Designing a minibinder against a cold-shock protein

The target is a cold-shock protein from Phascolarctobacterium, or possibly one domain of it.

Target sequence: MFLIGKIRWFRDDKGFGFIARRWGPDIYVHYASVQAEGYRTLHKGQHVCFEIARGKKGLVAINVLPLDMLPLDDPQTADIAANMADFEFL

Starting binder: DEELVKGFPEELRELALIAVKQIEETFGAVASINTNGSLALFDGTRVFVLESKDGILVMEVYMQYAEDDKPKYIYEVKEKDGKIVLFPLQ

Folding the sequences together gives this model.
């Protein structure tokens, strides 16, 4: 299940940070979970889609993609883009 | 795990491994290798960062709900009797 959030902060010199959500606690993100080819840093205020996985001791973000880098020719990601208005403006 | 600490100077690898093991055992944290070779250990609410700086092992602690990318605590890490001892740097 894909979720949309906004990067609260990200240490681009180290490659980790947190995703703010409308509902629920901030979600840990490590750069190794970013799906963008060749570009694996994130920036404060950047909107991302992601999934939550249960890690060993907590929830972590996986399959993280900046929304401006979605492959919209993929039906799976096109559905994410179609639902952004409900997330961003509420 | 010896592969986690390969990014550290050789003289700090044993100390870094002790620190990793103790953080994992005490808090249940899961380690990942950062872009700069330091370690991020996430326990579900905090990120412990182990990093070599100026020939010493430094631990930074980041909180899940922090509003910025600055660590809340910074320590020098030393070893005594097989366990880490933390000395505040901030």
């Amino acid at each position: 299940m894909f979720l949309i959030g906004k990067i609260r902060w990200f240490r681009d010199d180290k490659g980790f940070g947190f995703i703010a959500r409308r509902w629920g606690p901030d979600i840990y993100v490590h750069y190794a979970s970013v799906q963008a080819e060749g570009y694996r840093t994130l920036h404060k205020g950047q909107h991302v889609c992601f999934e939550i996985a249960r890690g060993k001791k907590g929830l972590v973000a996986i399959n993280v993609l900046p929304l401006d880098m979605l492959p919209l020719d993929d039906p799976q990601t096109a559905d994410i883009a179609a639902n952004m208005a409900d997330f961003e403006f509420l | 795990d010896e592969e986690l600490v390969k990014g550290f100077p050789e003289e700090l690898r044993e100390l870094a491994l002790i620190a990793v093991k103790q953080i994992e055992e005490t808090f249940g944290a899961v380690a990942s290798i950062n872009t700069n070779g330091s370690l991020a250990l996430f326990d579900g609410t905090r990120v412990f960062v182990l990093e070599s700086k100026d020939g010493i092992l430094v631990m930074e602690v980041y909180m899940q709900y922090a509003e910025d990318d600055k660590p809340k605590y910074i320590y020098e890490v030393k070893e005594k009797d097989g366990k880490i001892v933390l000395f505040p740097l901030q």

Every structure here, and every verdict on whether a mutation strengthens binding, weakens it or leaves it alone, is computed rather than measured.

What does F27Y+S32Q do to the starting binder, whose helical F27 grazes target K57 and whose S32, on the first strand, rests against target H30?

Prediction: The variant ranks better and becomes the template, the design on which further mutations are made. Y27 remains peripheral, while Q32 keeps the H30 contact and adds a hydrogen bond to target Y28. Glutamine's longer reach may help, though this pair alone cannot assign credit.

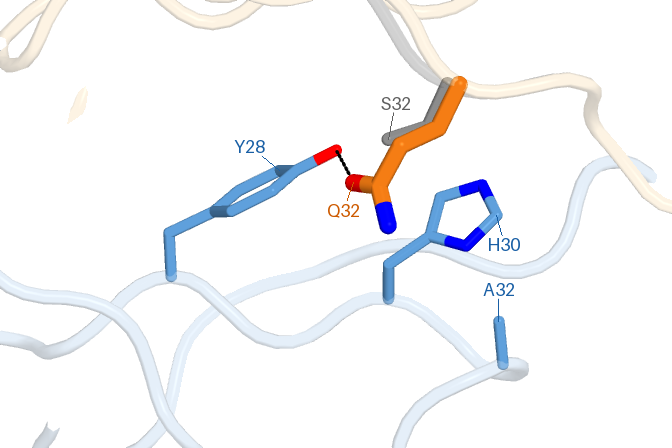
S32Q, with the old side chain in gray, the new one in orange, and target Y28, H30 and A32 in blue. Only one of the repeated predictions is pictured each time, with dashes for its possible hydrogen bonds; some don't hold up in repeat predictions, and the text doesn't count them.

Binder loop residue T35 touches target K14 and Y31 and hydrogen-bonds to the backbone of D13 and K14. How does T35R fare?

Prediction: Predicted binding is stronger, and R35 joins the template. It preserves the packing and the backbone-to-backbone bond with K14, forms a salt bridge with target D12, and hydrogen-bonds to the target backbone at D12 and R40. A long, positive side chain appears to suit this acidic spot.

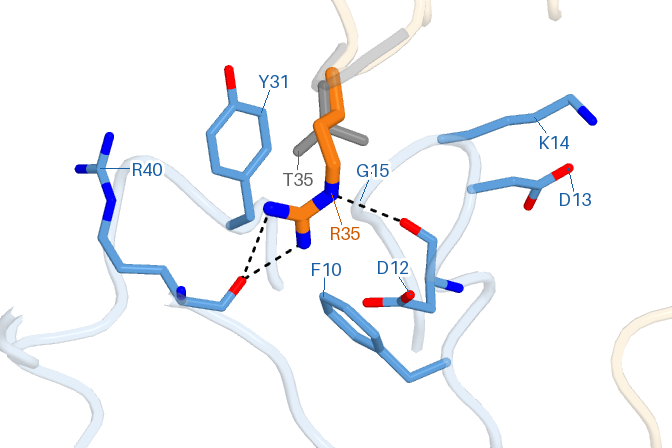
T35R beside target D12, D13, K14, Y31 and R40.

On the binder's second strand, F42 lies against target F18, Y28 and V60, while loop residue E67 forms a salt bridge with target R8. What follows from F42L+E67K?

Prediction: The calculation disfavors the pair. L42 retains only Y28, and K67 puts a positive charge beside R8. Lost packing, repulsion or both could be responsible.

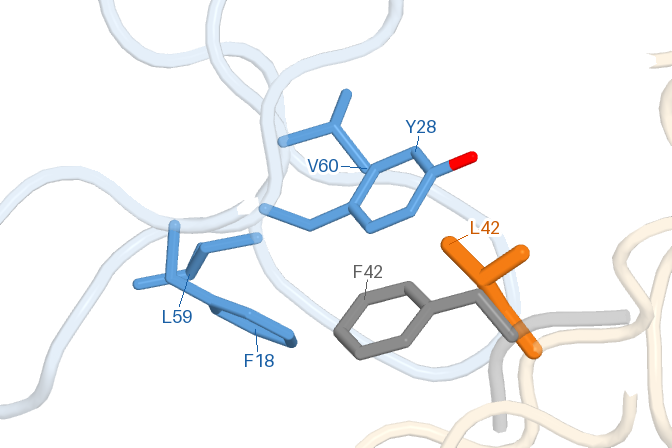
F42L with target F18, Y28 and V60.

What about I33Y+E51Q, where binder I33 only brushes target H30 and Y31, and third-strand E51 makes a salt bridge with target K14?

Prediction: This variant ranks far worse. The backbone of Y33 bonds to H30, Q51 holds K14 by a neutral hydrogen bond, and binder N36 and V49 lose their packing against K14. A looser grip on that lysine is a plausible cause, but either mutation may contribute.

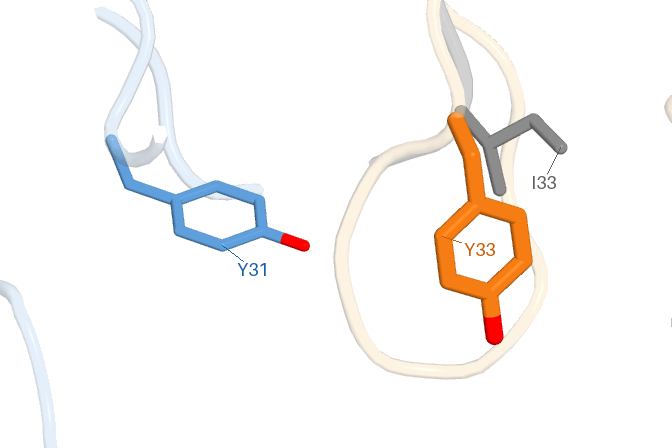
I33Y next to target Y31.

Binder R35 pairs with target D12, and binder F42 covers target F18, Y28 and V60. Where does R35W+F42Y land?

Prediction: It is inferior to the template by the score. Y42 keeps the same partners, and W35 lies against target K14, Y31 and R40 but has no bonds to D12. The missing charge is a likely cost, although the new hydroxyl at 42 cannot be cleared.

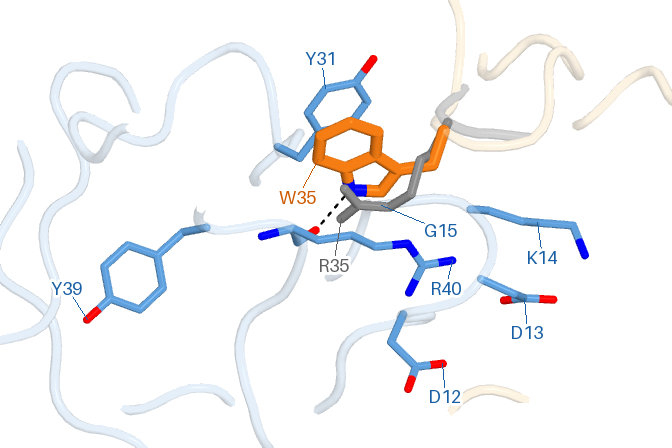
R35W among target D12, K14, Y31 and R40.

Binder loop residue D69 leans on target W9 and R11, bonding to R11 through its backbone. With F42 seated on the target's aromatic patch, what comes of F42V+D69A?

Prediction: Binding is predicted to weaken. A69 preserves the aspartate's contacts, whereas V42 loses target F18 and V60. That suggests valine is too small to span the patch.

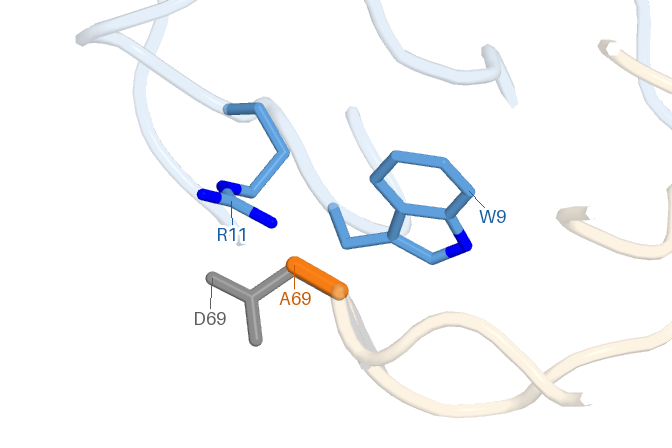
D69A against target W9 and R11.

How does F42L+V49A compare, changing both the binder's ring over target F18, Y28 and V60 and its third-strand valine against target K14 and F16?

Prediction: It ranks worse. A49 still reaches both partners, but L42 touches target Y28 and K57 and gives up F18 and V60. Binder N34 also loses its hydrogen bond to target H30. Thinner hydrophobic packing probably contributes.

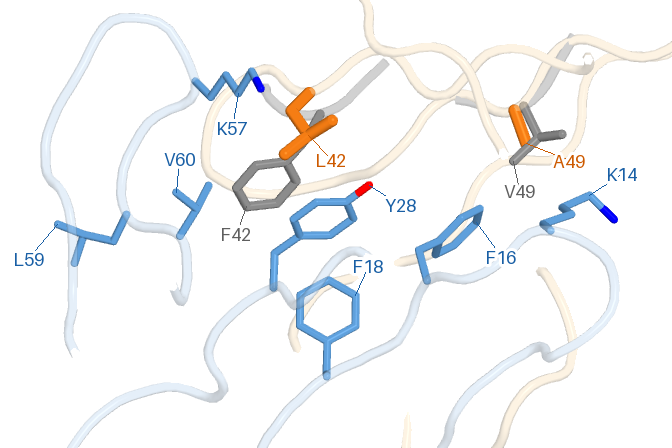
F42L+V49A with target K14, F16, F18, Y28, K57 and V60.

Binder loop residue D43 has only a glancing contact with target K57, while its neighbor F42 meets target F18, Y28 and V60. What is the effect of F42V+D43Y?

Prediction: The variant is strongly disfavored by the calculation. Y43 settles against K57, but V42 keeps only Y28, and binder Q64 also leaves F18. The new contact apparently cannot make up for uncovering the patch.

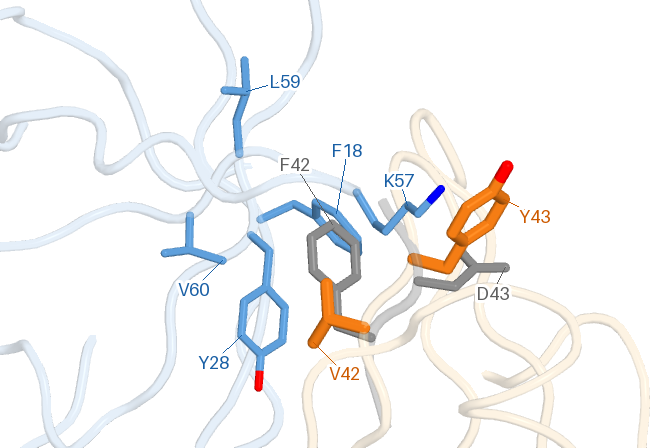
F42V+D43Y near target F18, Y28, K57 and V60.

Suppose the mutations are R35T+A40S, with R35 bonded to target D12 and R40, and second-strand A40 scarcely reaching target F16 and Y28. Which way does the ranking go?

Prediction: The pair ranks worse. S40 stays marginal, and T35 resumes its original contacts without the bonds to D12 and R40. This fits the earlier gain from arginine alone.

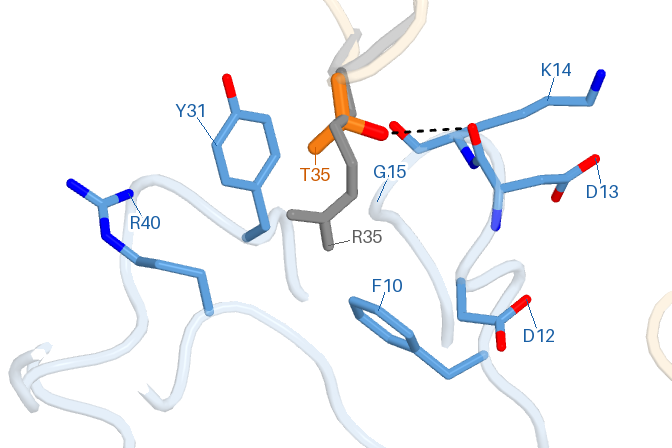
R35T beside target D12, D13, K14, Y31 and R40.

Binder R35 also uses its own backbone to hydrogen-bond with that of target K14. What happens with R35P?

Prediction: Predicted binding is far weaker. P35 touches target K14, G15 and Y31 but makes none of arginine's polar contacts. Proline has neither a charge nor a backbone NH, which likely explains the loss.

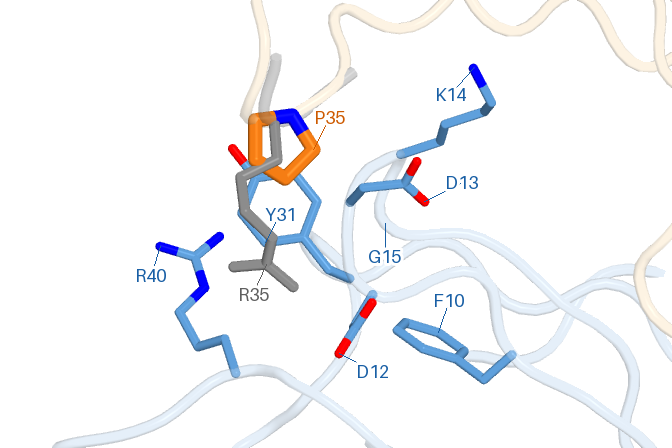
R35P with target D12, K14, G15 and Y31.

Binder V49 sits against target K14 and F16. How is V49L judged?

Prediction: Leucine is inferior by the score. It keeps K14 but loses F16, and a salt bridge from binder E60 to K14 disappears, as does the packing of binder N36. The longer, differently branched side chain may fit this space poorly.

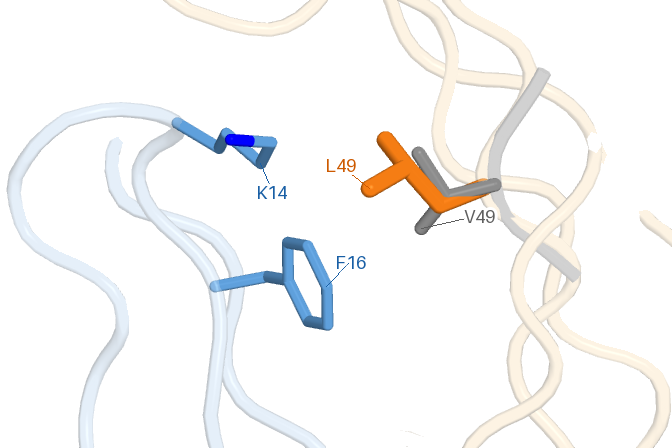
V49L next to target K14 and F16.

On the binder's fourth strand, Y62 contacts target W9 and F16 and hydrogen-bonds to R11. What does Y62F do?

Prediction: The ranking is about the same, and the template keeps tyrosine. F62 retains both aromatic partners without the hydrogen bond, so the hydroxyl seems dispensable.

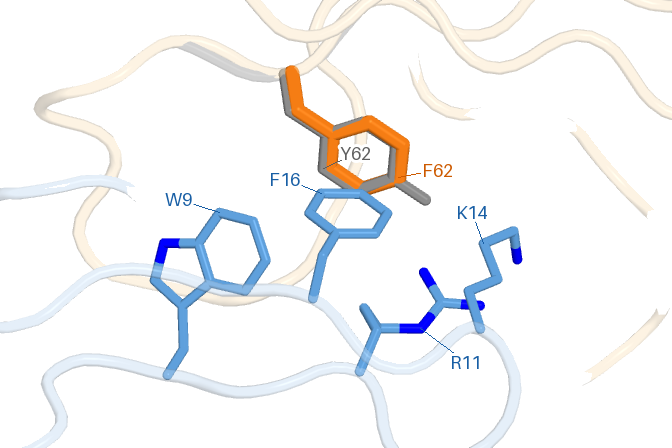
Y62F among target W9, R11, K14 and F16.

In a binder loop, Q64 touches target F18 and bonds to the backbone of target D26, while Y65 has no lasting contact. What is the verdict on Q64R+Y65D?

Prediction: The calculation favors it, and both mutations enter the template. R64 lies along target F18, P25 and D26, and D65 takes over the bond to the D26 backbone. The broader contact seems to outweigh placing one aspartate near another, though neither mutation is tested alone.

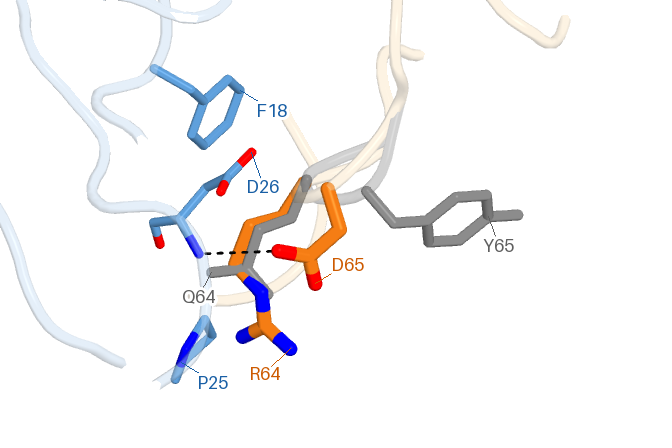
Q64R+Y65D beside target F18, P25 and D26.

And P71L, at a binder loop proline that just skims target R11?

Prediction: Predicted binding is essentially unchanged, so P71 stays. L71 has no persistent target contact. Binder D69 gains a salt bridge with R11, but the loop's backbone bonds to target W9 and R11 vanish, so gains and losses may cancel.

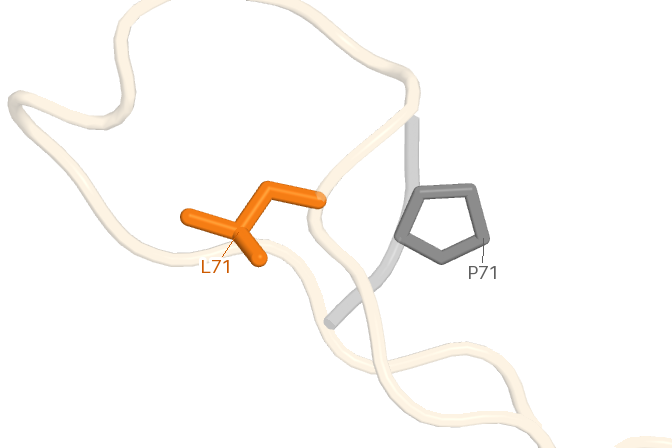
P71L, with the old binder laid onto the new pose and no target residue close enough to draw.

Binder Y62 rests on target W9 and F16, and E67 now only grazes target R8 and W9. How does Y62E+E67H turn out?

Prediction: It is far inferior by the score. E62 forms a salt bridge with target R11 but abandons W9 and F16, and H67 hardly meets W9. Binder N36 and E60 also lose hold of target K14. Since phenylalanine is tolerated at 62, removing the ring is the likeliest cause.

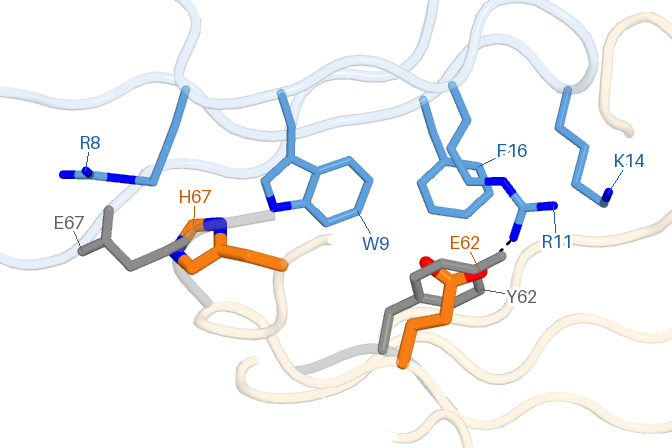
Y62E+E67H with target R8, W9, R11 and F16.

What should we expect of E67Q+D69P, given binder E67's faint contact with target R8 and W9, and binder D69's position against W9 and R11?

Prediction: The variant ranks about level with the template and is not adopted. Q67 hydrogen-bonds to R8, and P69 preserves the packing and the backbone bond to R11. As with alanine, the contacts at 69 seem to depend little on the side chain.

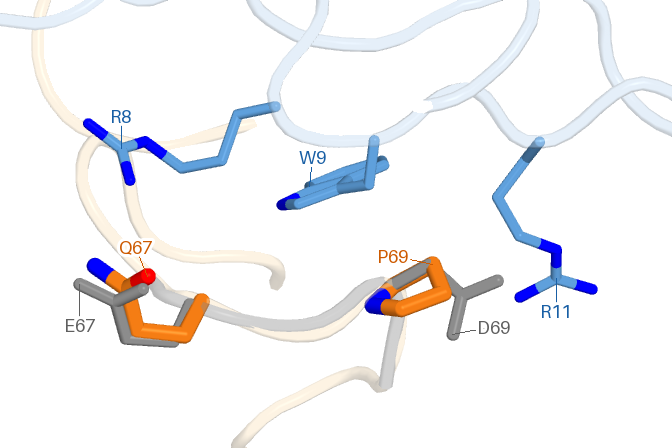
E67Q+D69P near target R8, W9 and R11.

Binder I33 lies at the fringe of target H30 and Y31, while R35 now bonds to target Y39 as well as D12, K14 and R40. What does I33K+R35P yield?

Prediction: Computed binding is weaker. K33 stays at the fringe, and P35 again touches target K14, G15 and Y31 without the polar bonds, the probable cost. The contacts do not explain why the drop is milder than with R35P alone on the earlier template.

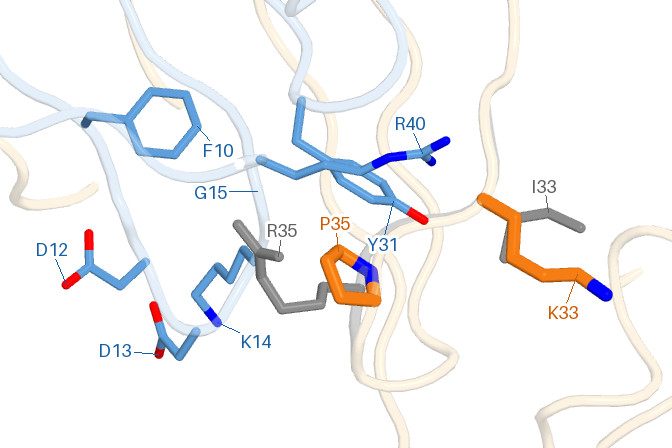
I33K+R35P beside target D12, K14, G15, Y31 and R40.

Binder Y27 makes only slight contact with target K57. What if Y27F restores the starting residue?

Prediction: The calculation has no clear preference, and Y27 is retained. F27 makes no steady contact with the target. The tie suggests that S32Q supplies the gain in the first variant.

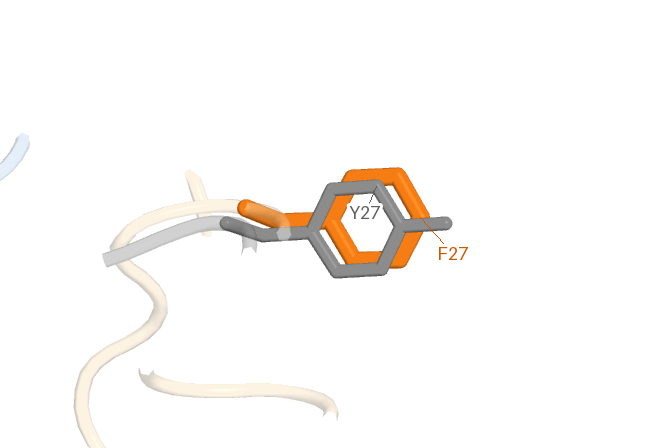
Y27F, with no target residue near enough to draw.

Binder F42 and third-strand V47 share target F18 and Y28, with F42 also meeting target V60 and V47 meeting target F16. How does F42I+V47W perform?

Prediction: It ranks far worse. The binder cannot be placed reliably, so its new contacts are unknown. Removing one ring and crowding in a larger one nearby may spoil the fit.

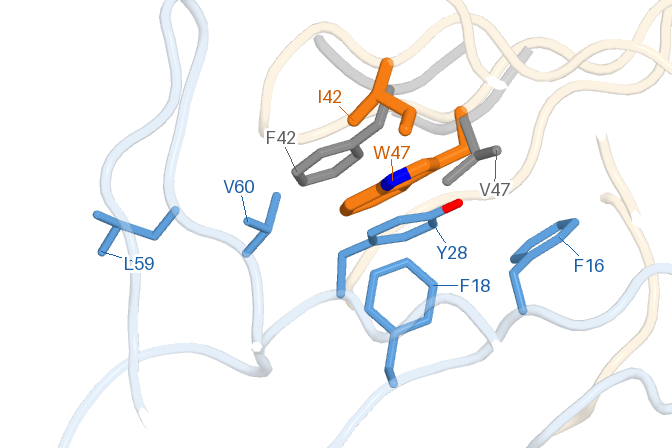
F42I+V47W with target F16, F18, Y28 and V60.

The best design overall carries F27Y+S32Q+T35R+Q64R+Y65D. It ranks far better than the start, and its interface is predicted with confidence.

Final binder: DEELVKGFPEELRELALIAVKQIEETYGAVAQINRNGSLALFDGTRVFVLESKDGILVMEVYMRDAEDDKPKYIYEVKEKDGKIVLFPLQ

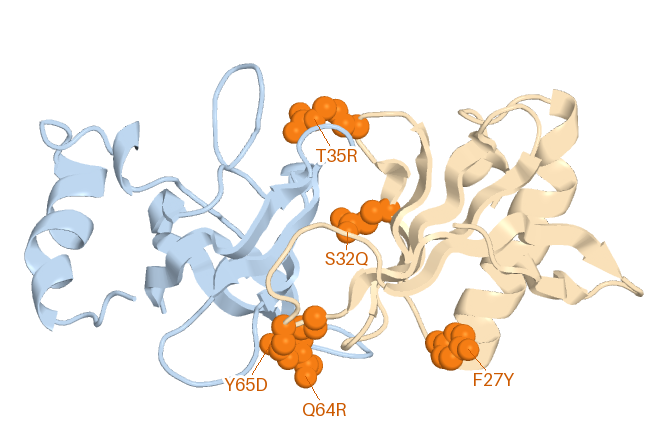
The final complex, with the target in pale blue, the binder in pale orange, and side chains that differ from the start as orange spheres.

What, then, does this target want from a binder? The predictions favor a hydrophobic sheet face over its aromatic W9, F16, F18 and Y28, with phenylalanine at binder position 42, compact valines at 47 and 49, and tyrosine or phenylalanine at 62. Around that center they favor long polar side chains: R35 reaching target D12 and the R40 backbone, Q32 bonding to target Y28, and E51 and E60 pairing with target K14. The binder's R64 and D65 together extend the interface over target P25 and D26, while positions 27, 69 and 71 appear more permissive.

The predictions argue against proline at 35, leucine at 49, and variants that lose the ring at 62 or the charge at 35 or 51. Every variant with an aliphatic residue at 42 is also disfavored, although each carries a second mutation. In these models, a new contact at the rim does not repay leaving the target's aromatic center uncovered.